User: How does a nanobody grip a patch of strands and loops where small and polar residues mingle with scattered greasy ones? Every polar group it buries must trade water for a new partner. The target is the copper chaperone PCu(A)C from Chitinibacter.

Target sequence: MKRGMQLGLALLLASSHVPAASWGDLRIGAPLLQRLAQQPSAGRLLLTLRNQGQLPERLLGVSASWAGNIALQQQVGPQDAPHWQVVNEVLVPAQGQFSSLAPDWRLVLQDIPAADAAALPIRLHFARAGAIELQARVLAQPS

Starting nanobody: DVQLQASGGGSVQAGGSLRLSCVASQNISSFSSMGWYRQVPGSQRERVALIDRFEEYYAGSVEGRFTISRDNAKNSIYLQMNNLKPEDSAVYYCRALLSDSYWGQGTQVTVSS

A model of the two together, with the target as the first chain:
């Protein structure tokens, strides 16, 4: 166990009254983990980011001690022969946003543990904001 | 096509040290993560250590004794194993992850009392 980091607050606060507690200009939607129905050790991380600042941000990746891999992928190539490519960052423009639900993006997970935890800790790595720890809520599997 | 070659296994007395190496056929900076796994006969492979672009992770049984590291110039990862115990005896495998998972051939580690 490399490091135990405790972030106990599950509530996103957008209030200007919050004393120094926030992610600065980043607004991060509650992350969701969706297992694949036919292969529940694999899955997707559903993540939305909004940059309300005047400077661009970059998501460099996602890490978690419990996963074998969390890969950011972009669909590239010609329209009649698209393919998924692992990328090492995504730009979140100033006053812009990113969603892993967009048609040409995904966050893919491998080796998700079999335990039926309701939430699993993840760490988001940003170029400007640094590392941010969150809980990803584990979605109930569809039948 | 990724090829991984693990080496550095051998026999050592308890309390000793070994360093495993894994050389990749392509630039390791392109992988999302790489790691070391071990297997004793009759058991499933278990993760020993993992390194991604941000962090290193260790199984509880080896924490404080084993260190994973990478050398991008040599396309290699390493596992430094200190204070070895007989229960560390296993075949050790390296693994690289990108879109798919790639495994190296194993290297035997035997720790005698």
């Amino acid at each position: 166990m490399k490091r135990g980091m405790q972030l106990g607050l599950a509530l996103l606060l957008a209030s200007s009254h919050v004393p120094a507690a926030s992610w600065g200009d980043l607004r991060i939607g509650a992350p969701l983990l969706q297992r694949l129905a036919q292969q529940p050790s694999a899955g997707r991380l559903l993540l939305t980011l909004r940059n309300q600042g005047q400077l661009p941000e970059r998501l460099l990746g996602v890490s978690a001690s419990w996963a074998g891999n969390i890969a950011l992928q972009q669909q590239v190539g010609p329209q009649d022969a698209p393919h998924w490519q692992v990328v090492n960052e995504v730009l979140v423009p100033a006053q812009g946003q990113f969603s892993s639900l967009a048609p040409d993006w995904r966050l893919v997970l491998q080796d998700i543990p079999a335990a039926d935890a309701a939430a699993l800790p993840i760490r988001l790595h940003f170029a400007r904001a640094g590392a941010i720890e969150l809980q990803a809520r584990v979605l109930a599997q569809p039948s | 096509d990724v090829q991984l070659q693990a080496s550095g296994g051998g026999s050592v007395q308890a309390g000793g040290s070994l360093r495993l190496s894994c050389v990749a056929s392509q630039n390791i900076s392109s992988f999302s993560s790489m790691g070391w796994y071990r297997q004793v006969p009759g058991s499933q492979r278990e993760r020993v250590a993992l390194i991604d672009r941000f962090e290193e992770y260790y199984a509880g049984s080896v924490e404080g004794r084993f260190t994973i590291s990478r050398d991008n110039a040599k396309n290699s990862i390493y596992l430094q194993m200190n204070n070895l115990k007989p229960e560390d005896s296993a075949v050790y495998y390296c693994r690289a992850l990108l879109s798919d998972s790639y495994w190296g051939q194993g290297t035997q580690v035997t720790v005698s009392s």

Advisor: It needs to match both shape and hydrogen bonding. All structures and outcomes here come from computation, with no experimental test. Numbering is sequential along each chain, not an antibody scheme. Mutations are always in the binder, and the parent is the best design so far.

User: CDR2's Tyr57 hydrogen-bonds to target Ser63 and rests against Ala64 and Ser65, while Tyr58 has no steady contact. Does mutating tyrosine 57 to leucine and tyrosine 58 to valine strengthen binding?

Advisor: No, predicted binding weakens greatly, and no reliable pose emerges. Leucine cannot make the hydrogen bond, which may matter, though either mutation could be responsible.

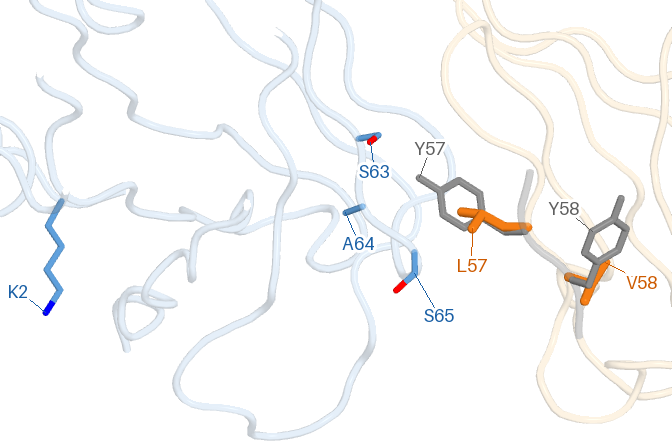
Tyrosine 57 to leucine and tyrosine 58 to valine near target Ser63, Ala64 and Ser65, with old side chains gray, new ones orange and target residues blue. Throughout, dashed lines are the polar contacts of just the one model drawn; some don't hold up in repeat predictions, and the text doesn't count them.

User: Also in CDR2, Leu50 lies against target Gly68, and Phe54 covers Leu60, Gly61 and His125. Do leucine 50 to tryptophan and phenylalanine 54 to arginine leave binding intact?

Advisor: No, they badly impair predicted binding, leaving the pose uncertain. Tryptophan may crowd Gly68, or arginine may suit the largely nonpolar patch poorly.

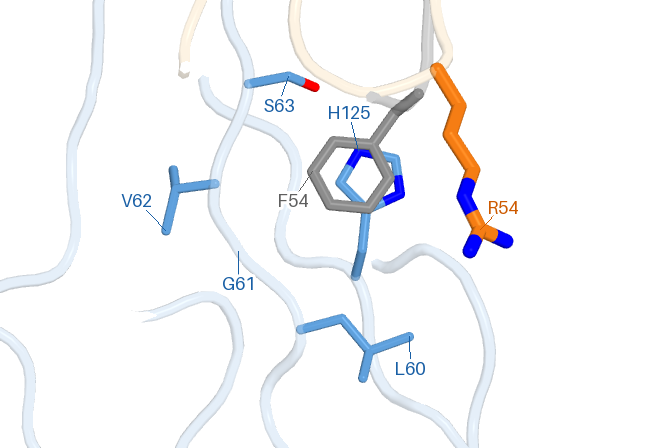
Phenylalanine 54 to arginine, overlaid on the parent's pose beside target Leu60, Gly61 and His125.

User: CDR1's Ser32 grazes target Asn69, Ala71 and Val86. CDR3's Leu98 touches Val86 and bonds to Asn69 through its own backbone. What do serine 32 to histidine and leucine 98 to alanine do to affinity?

Advisor: They sharply reduce predicted affinity, with no dependable pose. Histidine may be too bulky, or alanine too small.

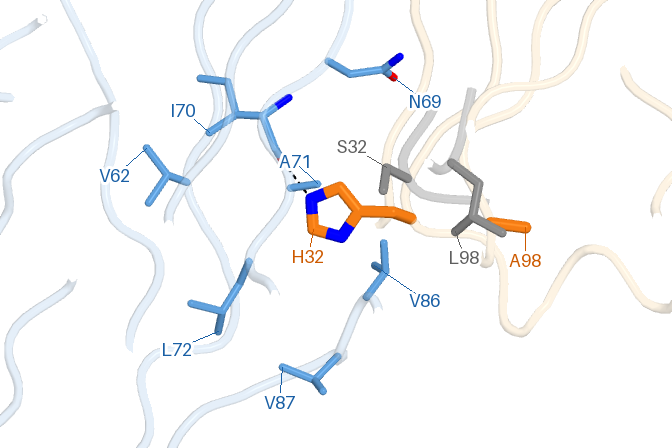
Serine 32 to histidine and leucine 98 to alanine near target Asn69, Ala71 and Val86.

User: CDR2's Arg53 hydrogen-bonds to the target backbone at Leu60 and Asn88. Does arginine 53 to asparagine, with leucine 50 to glycine over target Gly68, weaken binding?

Advisor: Yes, greatly, in the model. Neither new residue keeps a steady contact, probably for lack of reach. Binder Ser33 and Tyr37 gain bonds to target Asn69 and Asp111, but Leu98 loses its bond to Asn69.

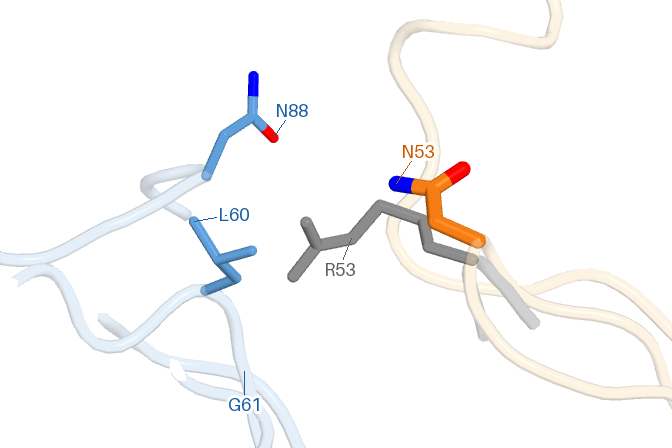
Arginine 53 to asparagine near target Leu60, Gly61 and Asn88.

User: CDR1's Ser33 bonds to target Gly68's backbone. Does serine 33 to leucine, with tyrosine 57 to serine beside target Ser63, improve binding?

Advisor: No, computed binding is far weaker and the pose unresolved. Leucine lacks a hydroxyl and serine lacks tyrosine's reach, so both hydrogen bonds may be lost.

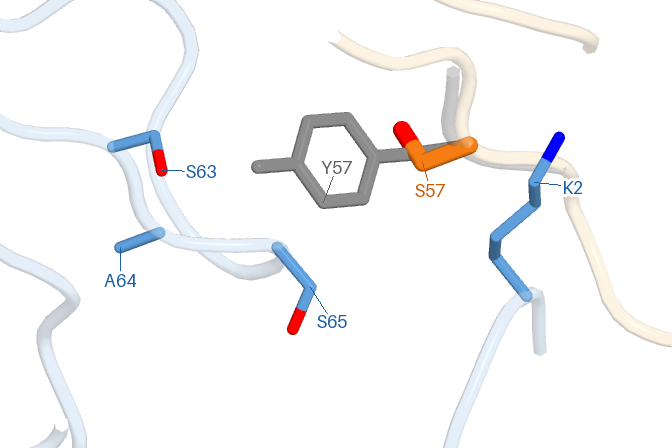
Tyrosine 57 to serine, overlaid on the parent's pose beside target Ser63, Ala64 and Ser65.

User: Back at the residues near target Asn69 and Val86, do serine 32 to threonine and leucine 98 to arginine preserve binding?

Advisor: Yes, and predicted binding improves, making this variant the parent. Thr32 bonds to target Asn69 and packs against Ala71, while Arg98's backbone bonds to Asn69 and Gln110. Threonine's methyl plausibly adds packing beside a useful hydroxyl, but neither mutation can take sole credit.

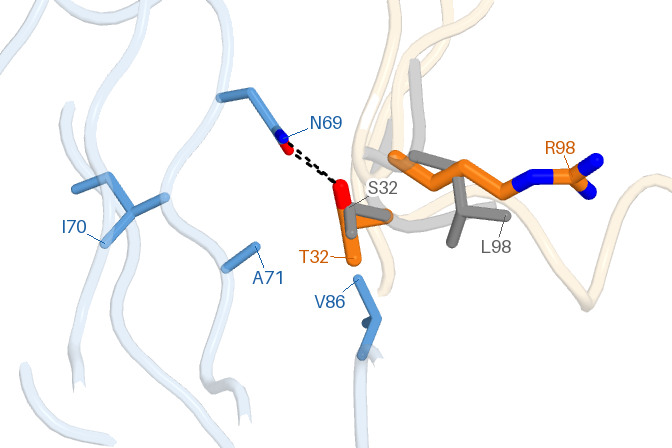
Serine 32 to threonine and leucine 98 to arginine near target Asn69, Ala71 and Val86.

User: With both arginines making those hydrogen bonds, how do arginine 53 to glutamine and arginine 98 to tryptophan affect affinity?

Advisor: Predicted affinity falls steeply, and no trustworthy pose appears. Glutamine may not span target Leu60 and Asn88, and tryptophan might disturb CDR3.

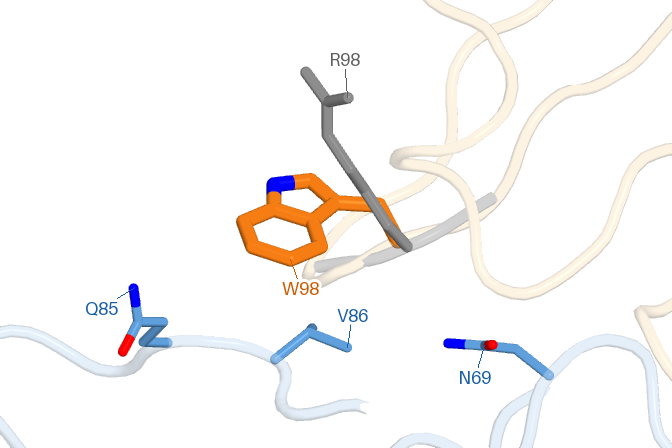
Arginine 98 to tryptophan near target Asn69, Gln85 and Val86.

User: CDR2's Glu55 forms a salt bridge with target Arg123. Does glutamate 55 to aspartate, with tyrosine 57 to isoleucine beside target Ser63, weaken binding?

Advisor: Yes, predicted binding is weaker, and the pose changes. Asp55 keeps the bridge and bonds to target Ser63 and His125, while Ile57 packs against Gly61 and His125. Losing tyrosine's anchor may let the nanobody shift.

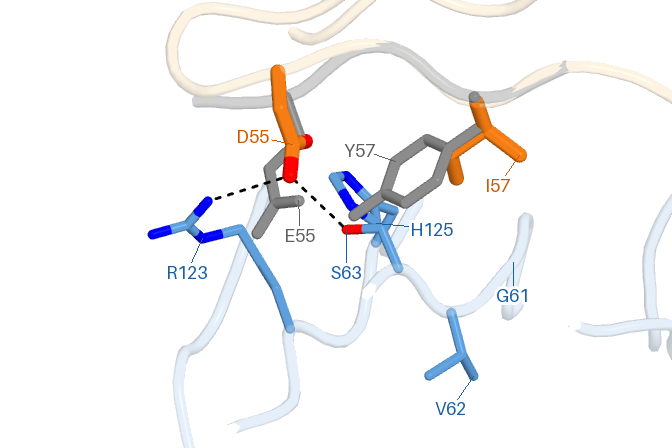
Glutamate 55 to aspartate and tyrosine 57 to isoleucine near target Gly61, Ser63, Arg123 and His125.

User: CDR3's Arg95 pairs with target Asp111. Does arginine 95 to alanine, with arginine 53 to glutamine by target Leu60 and Asn88, beat the parent?

Advisor: No, modelled binding is much weaker, without a settled pose. Alanine cannot form the salt bridge, though Gln53 could also explain the drop.

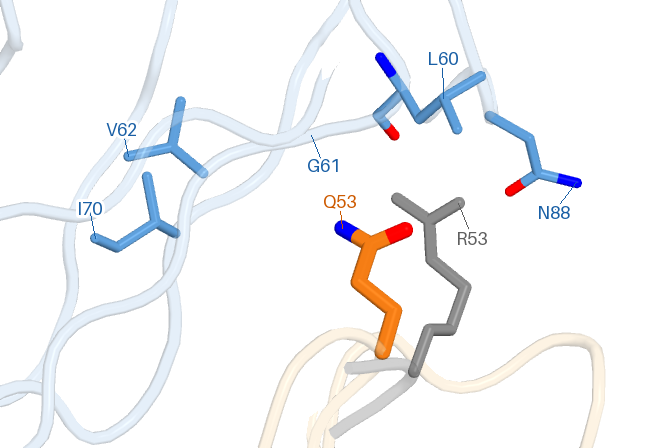
Arginine 53 to glutamine, overlaid on the parent's pose beside target Leu60 and Asn88.

User: Ser33 and Arg53 both bond to target backbone. Does binding survive serine 33 to asparagine and arginine 53 to glutamine?

Advisor: No, it suffers badly in the prediction, and the pose is unreliable. Amides can hydrogen-bond, but their lengths may not fit these sites.

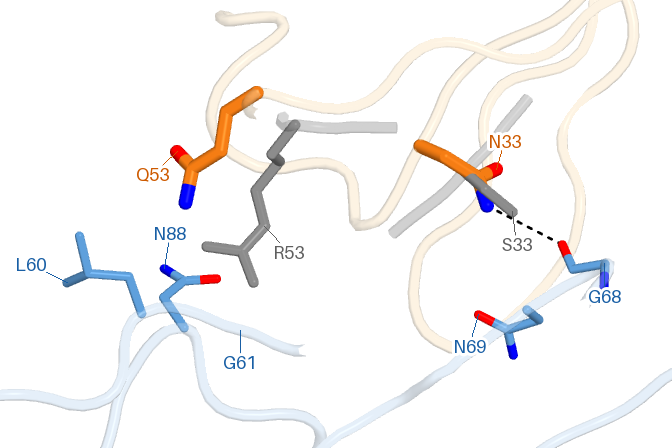
Serine 33 to asparagine and arginine 53 to glutamine near target Leu60, Gly68 and Asn88.

User: Thr32 contacts target Asn69 and Ala71. What does threonine 32 to glutamate, with arginine 53 to asparagine by target Leu60 and Asn88, do to affinity?

Advisor: It greatly lowers expected affinity, with no convincing pose. Burying glutamate's charge could be costly, but the loss of Arg53 clouds the cause.

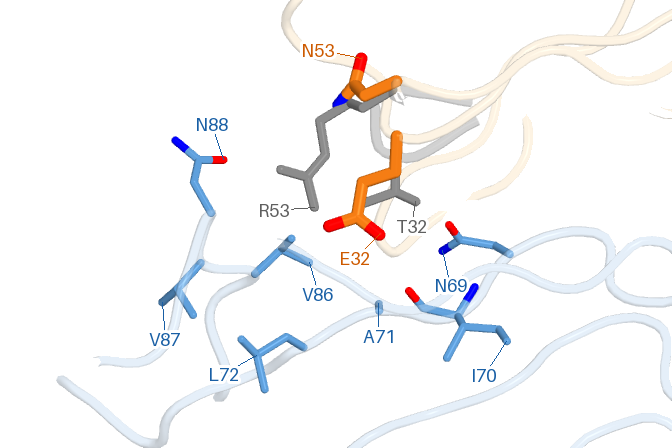
Threonine 32 to glutamate and arginine 53 to asparagine near target Asn69, Ala71 and Asn88.

User: Phe54 covers target Leu60, Gly61 and His125. Does phenylalanine 54 to tyrosine alone weaken binding?

Advisor: Yes, by a large predicted margin. Tyr54 bonds to target Leu60's backbone and packs against Ser63 and His125, but Arg53 loses its bond to target Asn88, and Tyr57 its bond to Ser63. Accommodating the hydroxyl seems to disturb the neighboring anchors.

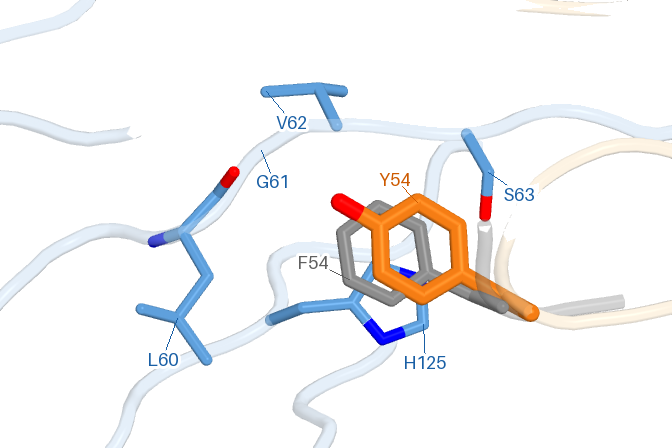
Phenylalanine 54 to tyrosine near target Leu60, Gly61, Ser63 and His125.

User: Does arginine 53 to isoleucine alone, beside target Leu60 and Asn88, strengthen binding?

Advisor: No, predicted binding drops sharply. Ile53 makes no steady contact. This isolates the position and suggests that arginine's reach and hydrogen-bond donors both matter, since the variants with shorter amides also fare poorly.

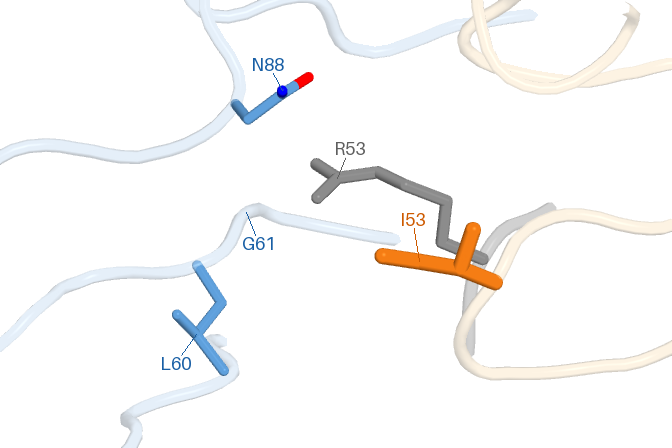
Arginine 53 to isoleucine near target Leu60, Gly61 and Asn88.

User: CDR3's Ser99 bonds through its backbone to target Gln110. Does serine 99 to leucine leave binding intact?

Advisor: Yes, and it improves predicted binding, so this variant becomes the parent. Leu99 nestles against target Gln73, Trp84 and Val86, probably burying greasy surface that serine leaves uncovered. Binder Ser33 also takes over from Thr32 in bonding to target Asn69.

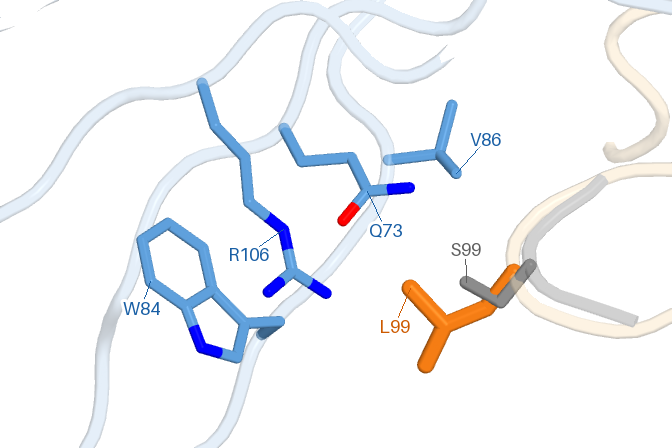
Serine 99 to leucine near target Gln73, Trp84 and Val86.

User: Arg95 pairs with target Asp111, while CDR3's Ser101 has no steady contact. How do arginine 95 to methionine and serine 101 to arginine change affinity?

Advisor: They reduce computed affinity greatly. Met95 has no lasting contact, while Arg101 pairs with target Asp111 and touches Gln110. Binder Tyr37 also bonds to Asp111, but Ser33 loses its bonds to target Asn69, and Leu97 its contact with Gln110. The salt bridge's placement apparently matters.

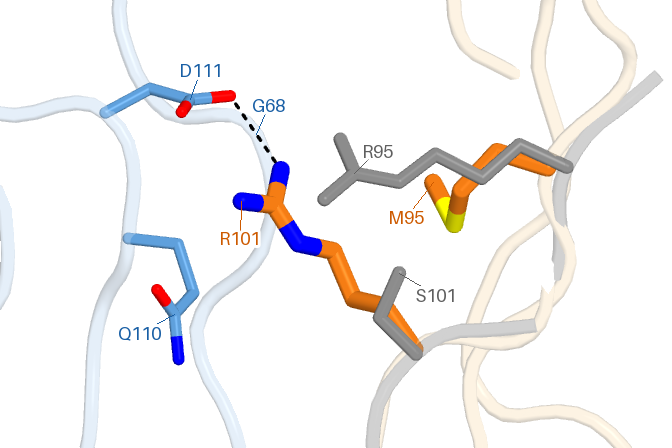
Arginine 95 to methionine and serine 101 to arginine near target Gln110 and Asp111.

User: Glu55 pairs with target Arg123, and CDR3's Leu97 touches target Asn69 and Gln110. Do glutamate 55 to aspartate and leucine 97 to phenylalanine weaken binding?

Advisor: No, they strengthen predicted binding, and both are kept. Asp55 retains the bridge, while Phe97 spreads across target Gly68, Asn69, Gln110 and Asp111. Binder Thr32 and Tyr37 gain bonds to target Asn69 and Asp111, though a few contacts disappear, including binder Arg47's bond to target Ser65. The broader ring plausibly helps, but its effect is not isolated.

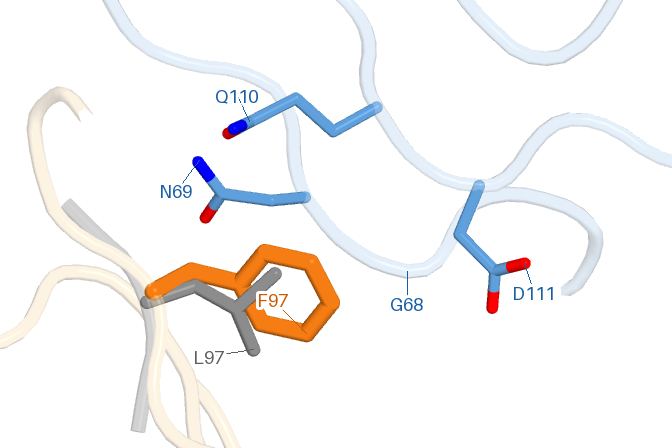
Leucine 97 to phenylalanine near target Gly68, Asn69, Gln110 and Asp111.

User: Which design is best overall?

Advisor: That variant, carrying Thr32, Asp55, Phe97, Arg98 and Leu99. It is predicted to bind far better than the start, with a confidently modelled interface.

Final nanobody: DVQLQASGGGSVQAGGSLRLSCVASQNISSFTSMGWYRQVPGSQRERVALIDRFDEYYAGSVEGRFTISRDNAKNSIYLQMNNLKPEDSAVYYCRAFRLDSYWGQGTQVTVSS

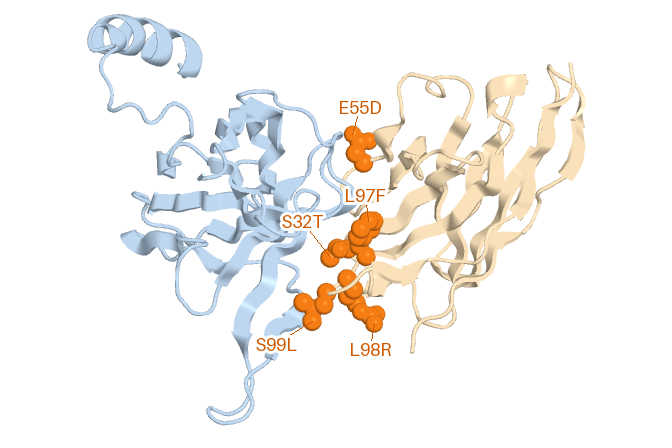
The whole final complex, with the target pale blue, the binder pale orange and side chains that differ from the start as orange spheres.

User: What does this target want from a binder?

Advisor: The predictions favor Arg53 reaching the target backbone at Leu60 and Asn88, Phe54 covering Leu60, Gly61 and His125, and Leu99 against Trp84 and Val86. Single mutations support those choices.

Paired mutations suggest small hydroxyl residues at binder positions 32 and 33 for target Asn69 and Gly68, leucine at 50 against Gly68, tyrosine at 57 for Ser63, and arginine at 95 for Asp111. The best design also has an acid at 55 facing target Arg123, an aromatic ring at 97, and framework Tyr37 and Arg47 engaging target Asp111.

The predictions argue against shortening Arg53, adding a hydroxyl to Phe54 and, less certainly, placing bulky residues at 32 or 33 or replacing Tyr57 or Arg95. A new polar contact seems to offer little when it displaces existing ones.